Antibody recognition of a DUF6898 domain-containing protein

The target is a DUF6898 domain-containing protein from Alphaproteobacteria, possibly represented here by a single domain. The binder is an antibody Fv.

Target sequence: MAVGKGEYIIEFVPVGNSMKVSVFDTETLTEVSIVGPVKASRLDLQKTAIQKMHYVLEKNKAEKIRAAQREPNKKRGIIV

Starting Fv: VH: QVQLQESGPGLVKPSETLSLTCTVSGFSVSDFNVHWVRQAPGKGLEWLGVIFRNGNTRYNTPFTSRLTISVDTSKNQFSLKLSSVTAADTAVYYCARAKKLAFDHWGQGTLVTVSS VL: EIVLTQSPDFQSVTPKEKVTITCRASQSVDKSLHWYQQKPDQSPKLLIKHASTLQSGIPSRFSGSGSGTDFTLTINSLEAEDAATYYCQQASILPLTFGQGTKLEIK

In silico complex, binder last:
């Protein structure tokens, strides 16, 4: 869902023999990073970083749903 | 009717700081990312940086030590400061609103000349 | 940094003809490529976003295509008002970059 909406921006930063790859989701303003070998394929590093972004976005969405289910129904639980 | 308008001094002396404001209307500064782009006379477009709606910034690599982009939400204004200017910083400066990193609205631009 | 190379740099064209402008990226930008029109002494104007989506208010004679590294802007029946400089811009990888521009003139 939404991967093809193209709202990620990618940043590659070499650090010694490593490459830090950051992904920014401009809709949620979520930022994730990975570190891989500096000589690794940038496309492969980008795919890995985007996979981490998808994991984090799904984790955050699930937590938001659980929190909303606790909040809207509080009135029904207060009859004692 | 979305509008952006740049303002500031048209002439800046070398080694001083270029300071511009971008006054916006027709949208909330907390809902959109704003970018600064410049164009030297007769040249192409150069991206300078962005301020995201949460206040975080990213700058083009040559400018990271000299550039500051900020926002004043009470005034509906974005600001650009570029320190230690030279003649190479002479350009028309634009602020632009982005949605999904496409610049759908631009200011009219303001020319800044760096000269003794 | 992603370099965007446009072709041609300049083209003089007859009204009502079809015009094709290309943009080649040094690395894949998927569909994160946008096209702008800039007339003399004016700010740029968004024409096409995300390679192929026409911006609201832009005439349907403009279209865009491509993905990855090779992109095309097409004007199907050129009008006199289309005399301008056209820029591609990638939005996939920081820093954001523009092509060098393509200037169109009317014969």
């Amino acid at each position: 869902m939404a991967v093809g909406k193209g709202e990620y921006i990618i940043e590659f930063v070499p650090v010694g023999n490593s490459m830090k790859v950051s992904v920014f989701d401009t809709e949620t303003l979520t930022e994730v990073s990975i570190v891989g070998p500096v000589k690794a394929s940038r496309l492969d590093l980008q795919k890995t970083a985007i996979q981490k972004m998808h994991y984090v976005l799904e984790k955050n969405k699930a937590e938001k749903i659980r929190a909303a289910q606790r909040e809207p129904n509080k009135k029904r639980g207060i009859i004692v | 009717q979305v509008q952006l308008q740049e303002s500031g001094p048209g002439l800046v002396k070398p080694s001083e700081t270029l300071s511009l404001t971008c006054t916006v209307s027709g949208f909330s500064v907390s809902d959109f990312n704003v970018h600064w782009v410049r164009q030297a006379p007769g040249k192409g477009l150069e991206w300078l940086g962005v301020i995201f709606r949460n206040g975080n910034t990213r700058y083009n690599t040559p400018f990271t030590s000299r550039l500051t982009i900020s926002v004043d939400t009470s005034k509906n204004q974005f600001s650009l400061k570029l320190s230690s200017v030279t003649a190479a910083d002479t350009a028309v400066y634009y602020c632009a609103r982005a949605k999904k990193l496409a610049f759908d609205h631009w200011g009219q631009g303001t020319l800044v000349t760096v000269s003794s | 940094e992603i370099v965007l190379t446009q072709s041609p740099d300049f083209q003089s064209v007859t009204p009502k003809e079809k015009v094709t402008i290309t943009c080649r990226a040094s690395q894949s930008v998927d569909k994160s490529l946008h096209w702008y029109q800039q007339k003399p002494d004016q700010s740029p104007k968004l024409l096409i976003k995300h390679a192929s989506t026409l911006q609201s208010g832009i005439p349907s004679r403009f279209s865009g295509s491509g993905s990855g590294t090779d992109f095309t802007l097409t004007i199907n029946s050129l009008e006199a008002e289309d005399a301008a400089t056209y820029y591609c811009q990638q939005a996939s990888i920081l820093p954001l970059t523009f092509g060098q521009g393509t200037k169109l003139e009317i014969k």

The site combines a strand running from Y8 to F12, further strand residues F24, L29 and E31, and loop residues including E7, T26 and E27. It offers hydrophobic side chains, acidic groups and accessible backbone. Antibody residues are marked VH or VL, target residues have no prefix, and numbering is sequential along each chain.

All structures and changes in binding come from prediction, not measurement. Each candidate is made from and compared with the baseline, the best design up to that point.

1. The first candidate pairs VH D31S in CDR-H1 with VH K100H in CDR-H3. The aspartate has no stable contact with the target, while the lysine lies against E7. The calculation disfavors the pair. The serine also finds no partner, and the histidine only grazes E7. Losing a positive charge beside an acidic residue may matter here, but the two mutations cannot be separated.

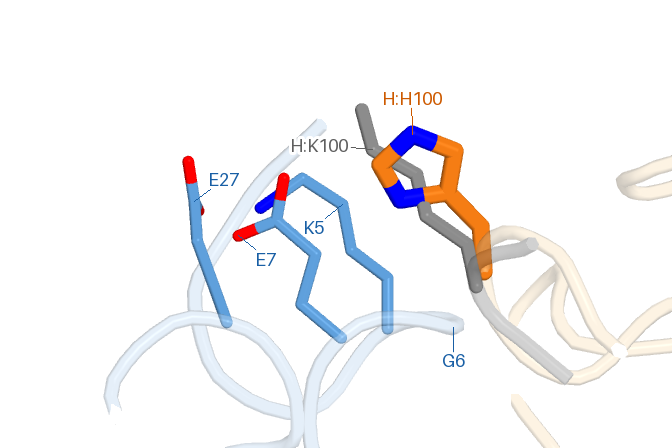
VH K100H near K5, G6, E7 and E27, with the old side chain in gray, the new one in orange and target residues in blue. These views use one predicted model apiece and draw its polar contacts as dashes; the discussion ignores those that don't recur across predictions.

2. VL I93Q replaces a CDR-L3 isoleucine that rests on F12. This candidate is disfavored. No reliable pose is obtained, so the glutamine's contacts are unknown, though a polar amide is plausibly a poorer partner for the aromatic ring.

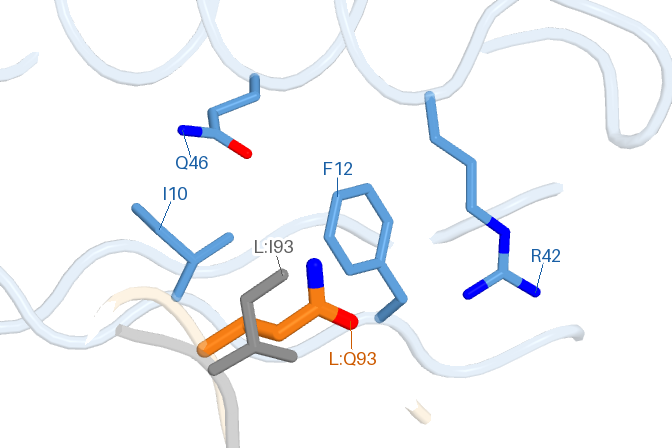
VL I93Q with target residues I10, F12, R42 and Q46.

3. VH N33H alters a CDR-H1 asparagine that just reaches T26. The calculation favors the mutation, and it enters the baseline. The histidine forms a hydrogen bond to the T26 backbone, while VH R53 gives up its own bond to that residue and VL H50 gains one to E7. The ring probably places a donor nearer the loop, although the changes elsewhere may share in the benefit.

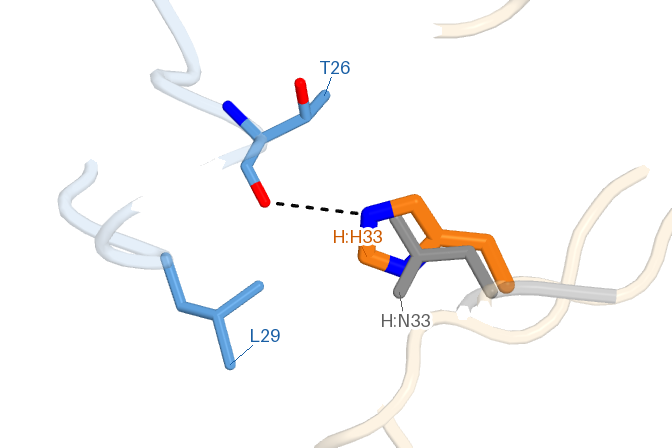
VH N33H beside T26 and L29.

4. VH R53N and VL I93T are made together. The CDR-H2 arginine hydrogen-bonds to the E27 backbone and leans on L29, and the isoleucine contacts F12. The candidate is strongly disfavored, and its placement on the target is uncertain. Shorter side chains may weaken two separate parts of the interface at once, but neither mutation can be singled out.

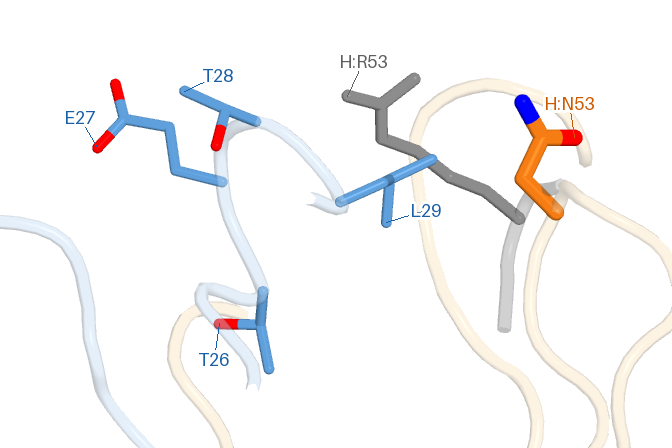
VH R53N, superposed on the earlier design's pose, with T26, E27, T28 and L29.

5. VH K100A cuts the lysine lying against E7 back to a methyl group. The calculation disfavors this by a wide margin. The alanine only brushes T26, and the Fv shifts, with VH F52 replacing VH R58 against F24. The lysine may help to orient this baseline on the target.

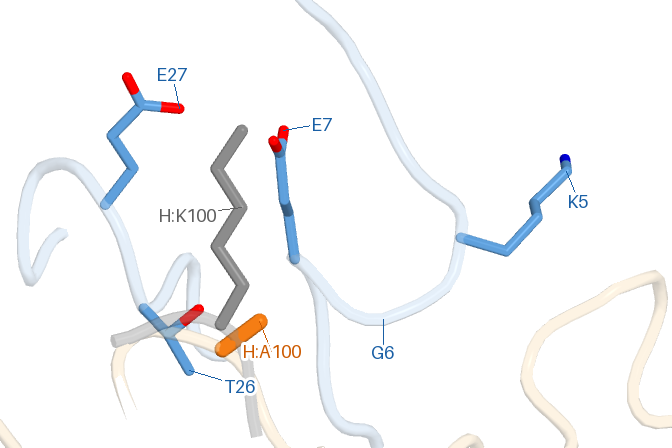
VH K100A with K5, G6, E7, T26 and E27.

6. VH K100S exchanges the same lysine, next to E7, for a small polar residue. It is disfavored, though less severely than alanine. Serine makes only glancing contact with E7 and T26, and seems too short to take over the lysine's role in this setting.

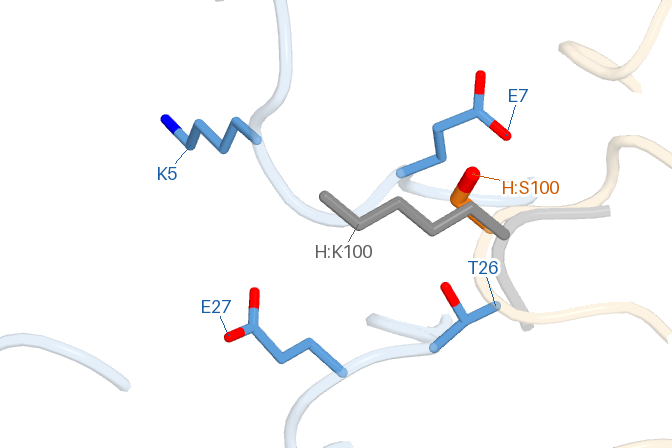
VH K100S with K5, E7, T26 and E27.

7. VH N54I puts a hydrophobic residue in place of the CDR-H2 asparagine that touches L29. The mutation is disfavored. Isoleucine still meets L29 but adds no partner, and the hydrogen bond from VH H33 to the T26 backbone disappears. Its branched side chain may disturb the fit of the neighboring loops.

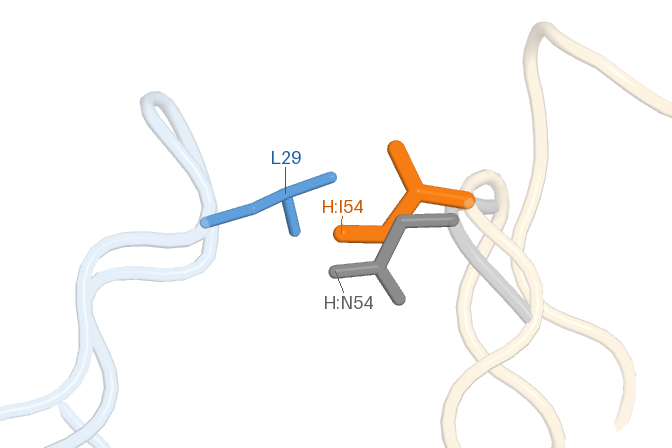
VH N54I beside L29.

8. VL S92L changes a CDR-L3 serine that pairs with I10 through a hydrogen bond between their backbones. Favored by the calculation, this candidate becomes the baseline. Leucine keeps the bond and also packs against I10. The likely gain is burial of nonpolar surface alongside an existing polar interaction.

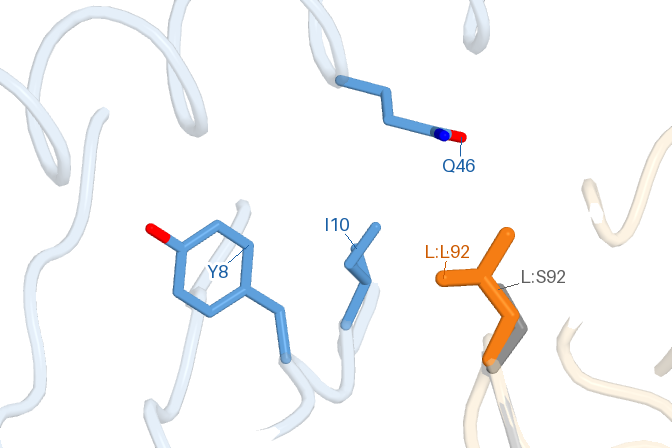
VL S92L with Y8, I10 and Q46.

9. VL L92P replaces that leucine, which both bonds to and covers I10. The calculation strongly disfavors proline. The backbone hydrogen bond survives, but the packing from this position is lost, even as VL I93 comes against I10. Beyond that loss, the constrained backbone of proline may strain the loop.

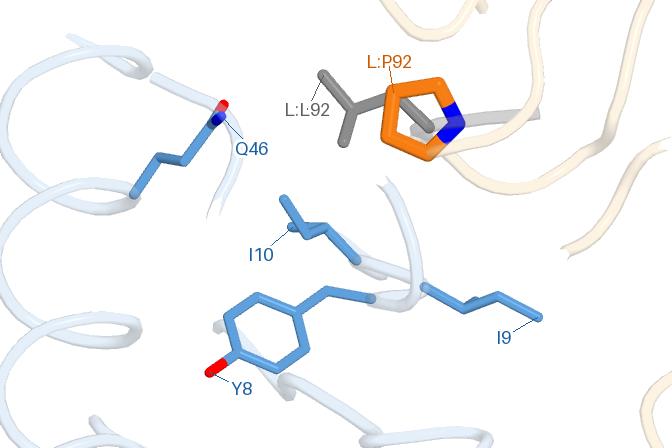
VL L92P with Y8, I9, I10 and Q46.

10. VL L94V shortens a leucine that contacts I9 and E11 and shares a backbone hydrogen bond with I10. The candidate is neither favored nor disfavored, so the baseline stands. Valine preserves these interactions, and VL I93 picks up contact with I10. Either aliphatic residue appears adequate here.

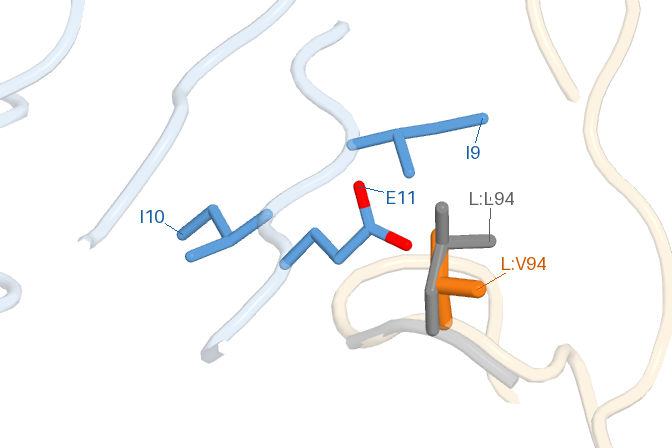
VL L94V beside I9, I10 and E11.

11. VH R58K swaps one basic residue for another in CDR-H2, where arginine forms salt bridges with E11 and E31. Predicted binding is about the same, and arginine stays. Lysine keeps the bridge to E11, loses the one to E31 and lies against E11 and F24. That packing may offset the missing charge pair.

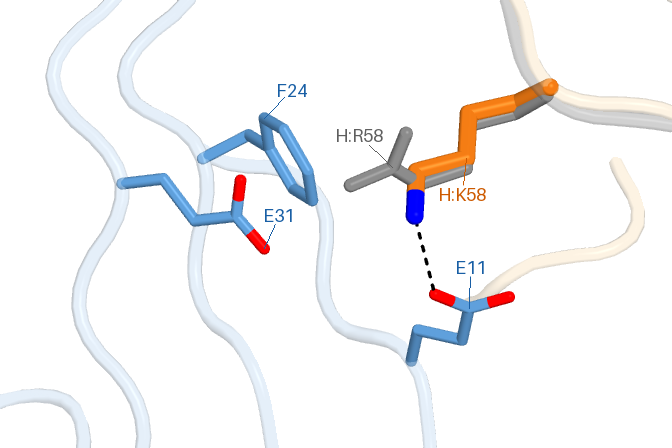
VH R58K with E11, F24 and E31.

12. VH K100H is now made alone, with the lysine still resting on E7. The calculation disfavors it. Histidine contacts both E7 and E27, while I9 loses VH F52 and gains VL L96. A mostly neutral ring may suit these acidic neighbors less well than lysine, or the rearrangement around I9 may carry the cost.

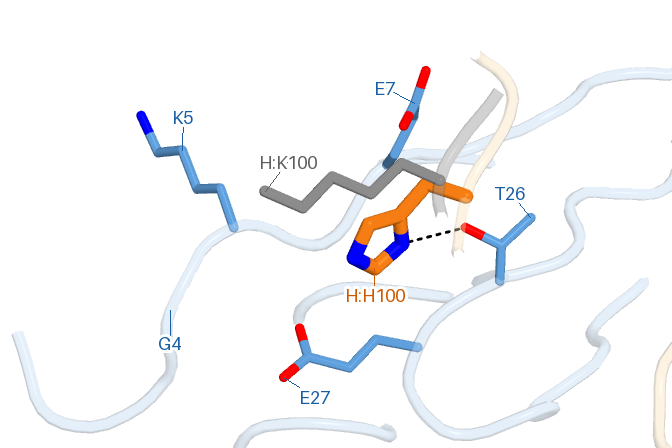
VH K100H with G4, K5, E7, T26 and E27.

13. VH F103W in CDR-H3 is combined with VL A91S in CDR-L3. The phenylalanine has no persistent target contact, and the alanine only skims Y8 and I9. The pair is favored, and both mutations are carried forward. The contacts at both positions are unchanged and do not explain the result. An effect on loop support or VH–VL packing is possible, with each mutation's share unknown.

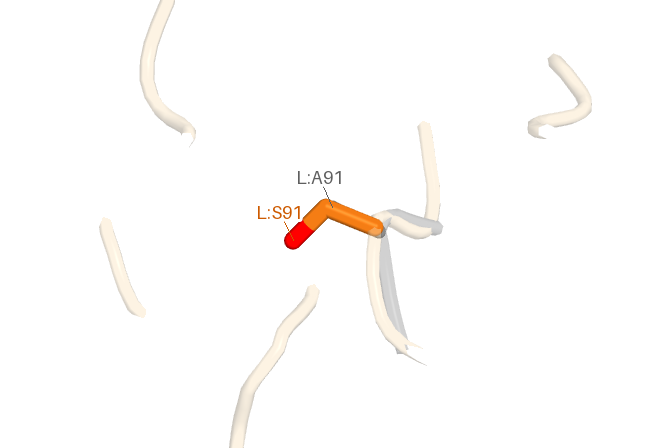
VL A91S, with no target residue near enough to be drawn.

14. VH K100G removes the side chain of a lysine that, in this baseline, lies against E27. The calculation shows no clear preference, and lysine is retained. Glycine makes only marginal contact with E7 and T26, so a positive charge is evidently not essential. The lysine may matter less in its new surroundings, or glycine may allow a backbone shape that alanine, serine and histidine do not.

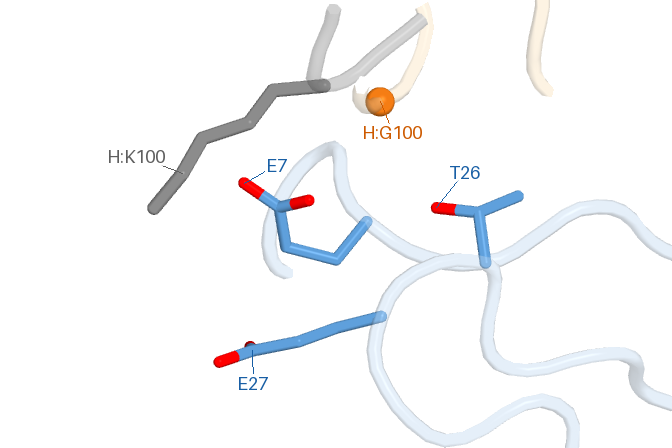
VH K100G with E7, T26 and E27.

15. VL L92W enlarges the leucine that packs against I10 and pairs with its backbone. The candidate comes out about level with the baseline, which keeps leucine. Tryptophan maintains both interactions and extends to Q46 and I50. The wider contact brings no predicted gain, suggesting that covering I10 supplies most of the benefit.

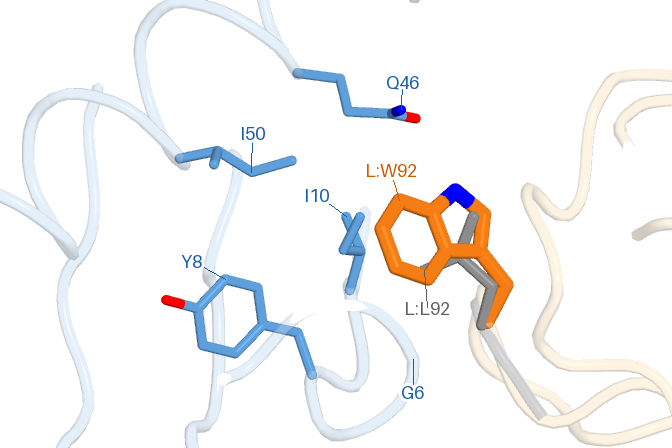
VL L92W with G6, Y8, I10, Q46 and I50.

The best design overall is candidate 13, which carries VH N33H, VH F103W, VL A91S and VL S92L. The calculation strongly favors it over the starting Fv and models its interface with confidence.

Final Fv: VH: QVQLQESGPGLVKPSETLSLTCTVSGFSVSDFHVHWVRQAPGKGLEWLGVIFRNGNTRYNTPFTSRLTISVDTSKNQFSLKLSSVTAADTAVYYCARAKKLAWDHWGQGTLVTVSS VL: EIVLTQSPDFQSVTPKEKVTITCRASQSVDKSLHWYQQKPDQSPKLLIKHASTLQSGIPSRFSGSGSGTDFTLTINSLEAEDAATYYCQQSLILPLTFGQGTKLEIK

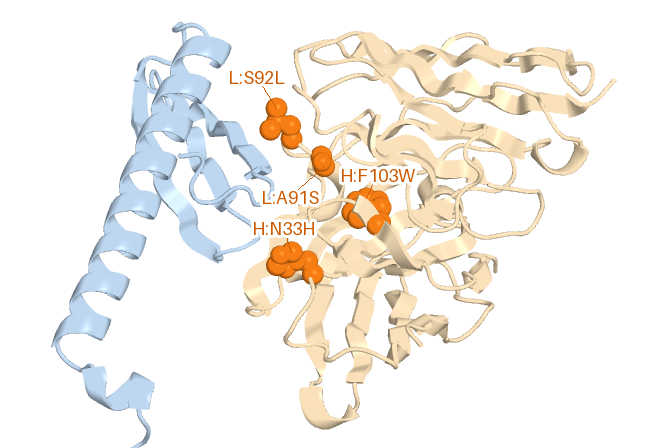
The final complex, with the target in pale blue, the Fv in pale orange and side chains that differ from the start as orange spheres.

Against this target, the predictions favor backbone hydrogen bonds flanked by hydrophobic packing. VL positions 92 and 94 pair with the I10 backbone. VL 92 does best with a side chain that also covers I10, such as leucine or tryptophan, and VL 94 accepts leucine or valine. VL I93 supplies a nonpolar partner for F12, while VH F52 and VH L101, which are not varied, cover I9 and T26.

On the polar side, the favored arrangement has VH H33 and VH R53 bonding to the backbone of T26 and E27 respectively, VL H50 bonding to E7, and arginine or lysine at VH 58 facing E11. Lysine is the most dependable choice at VH 100, matched only by glycine in the final baseline. VH W103 and VL S91 are favored as a pair, despite little direct contact. The predictions argue against proline at VL 92, glutamine at VL 93, isoleucine at VH 54, the combination of VH R53N with VL I93T, and alanine, serine or histidine at VH 100.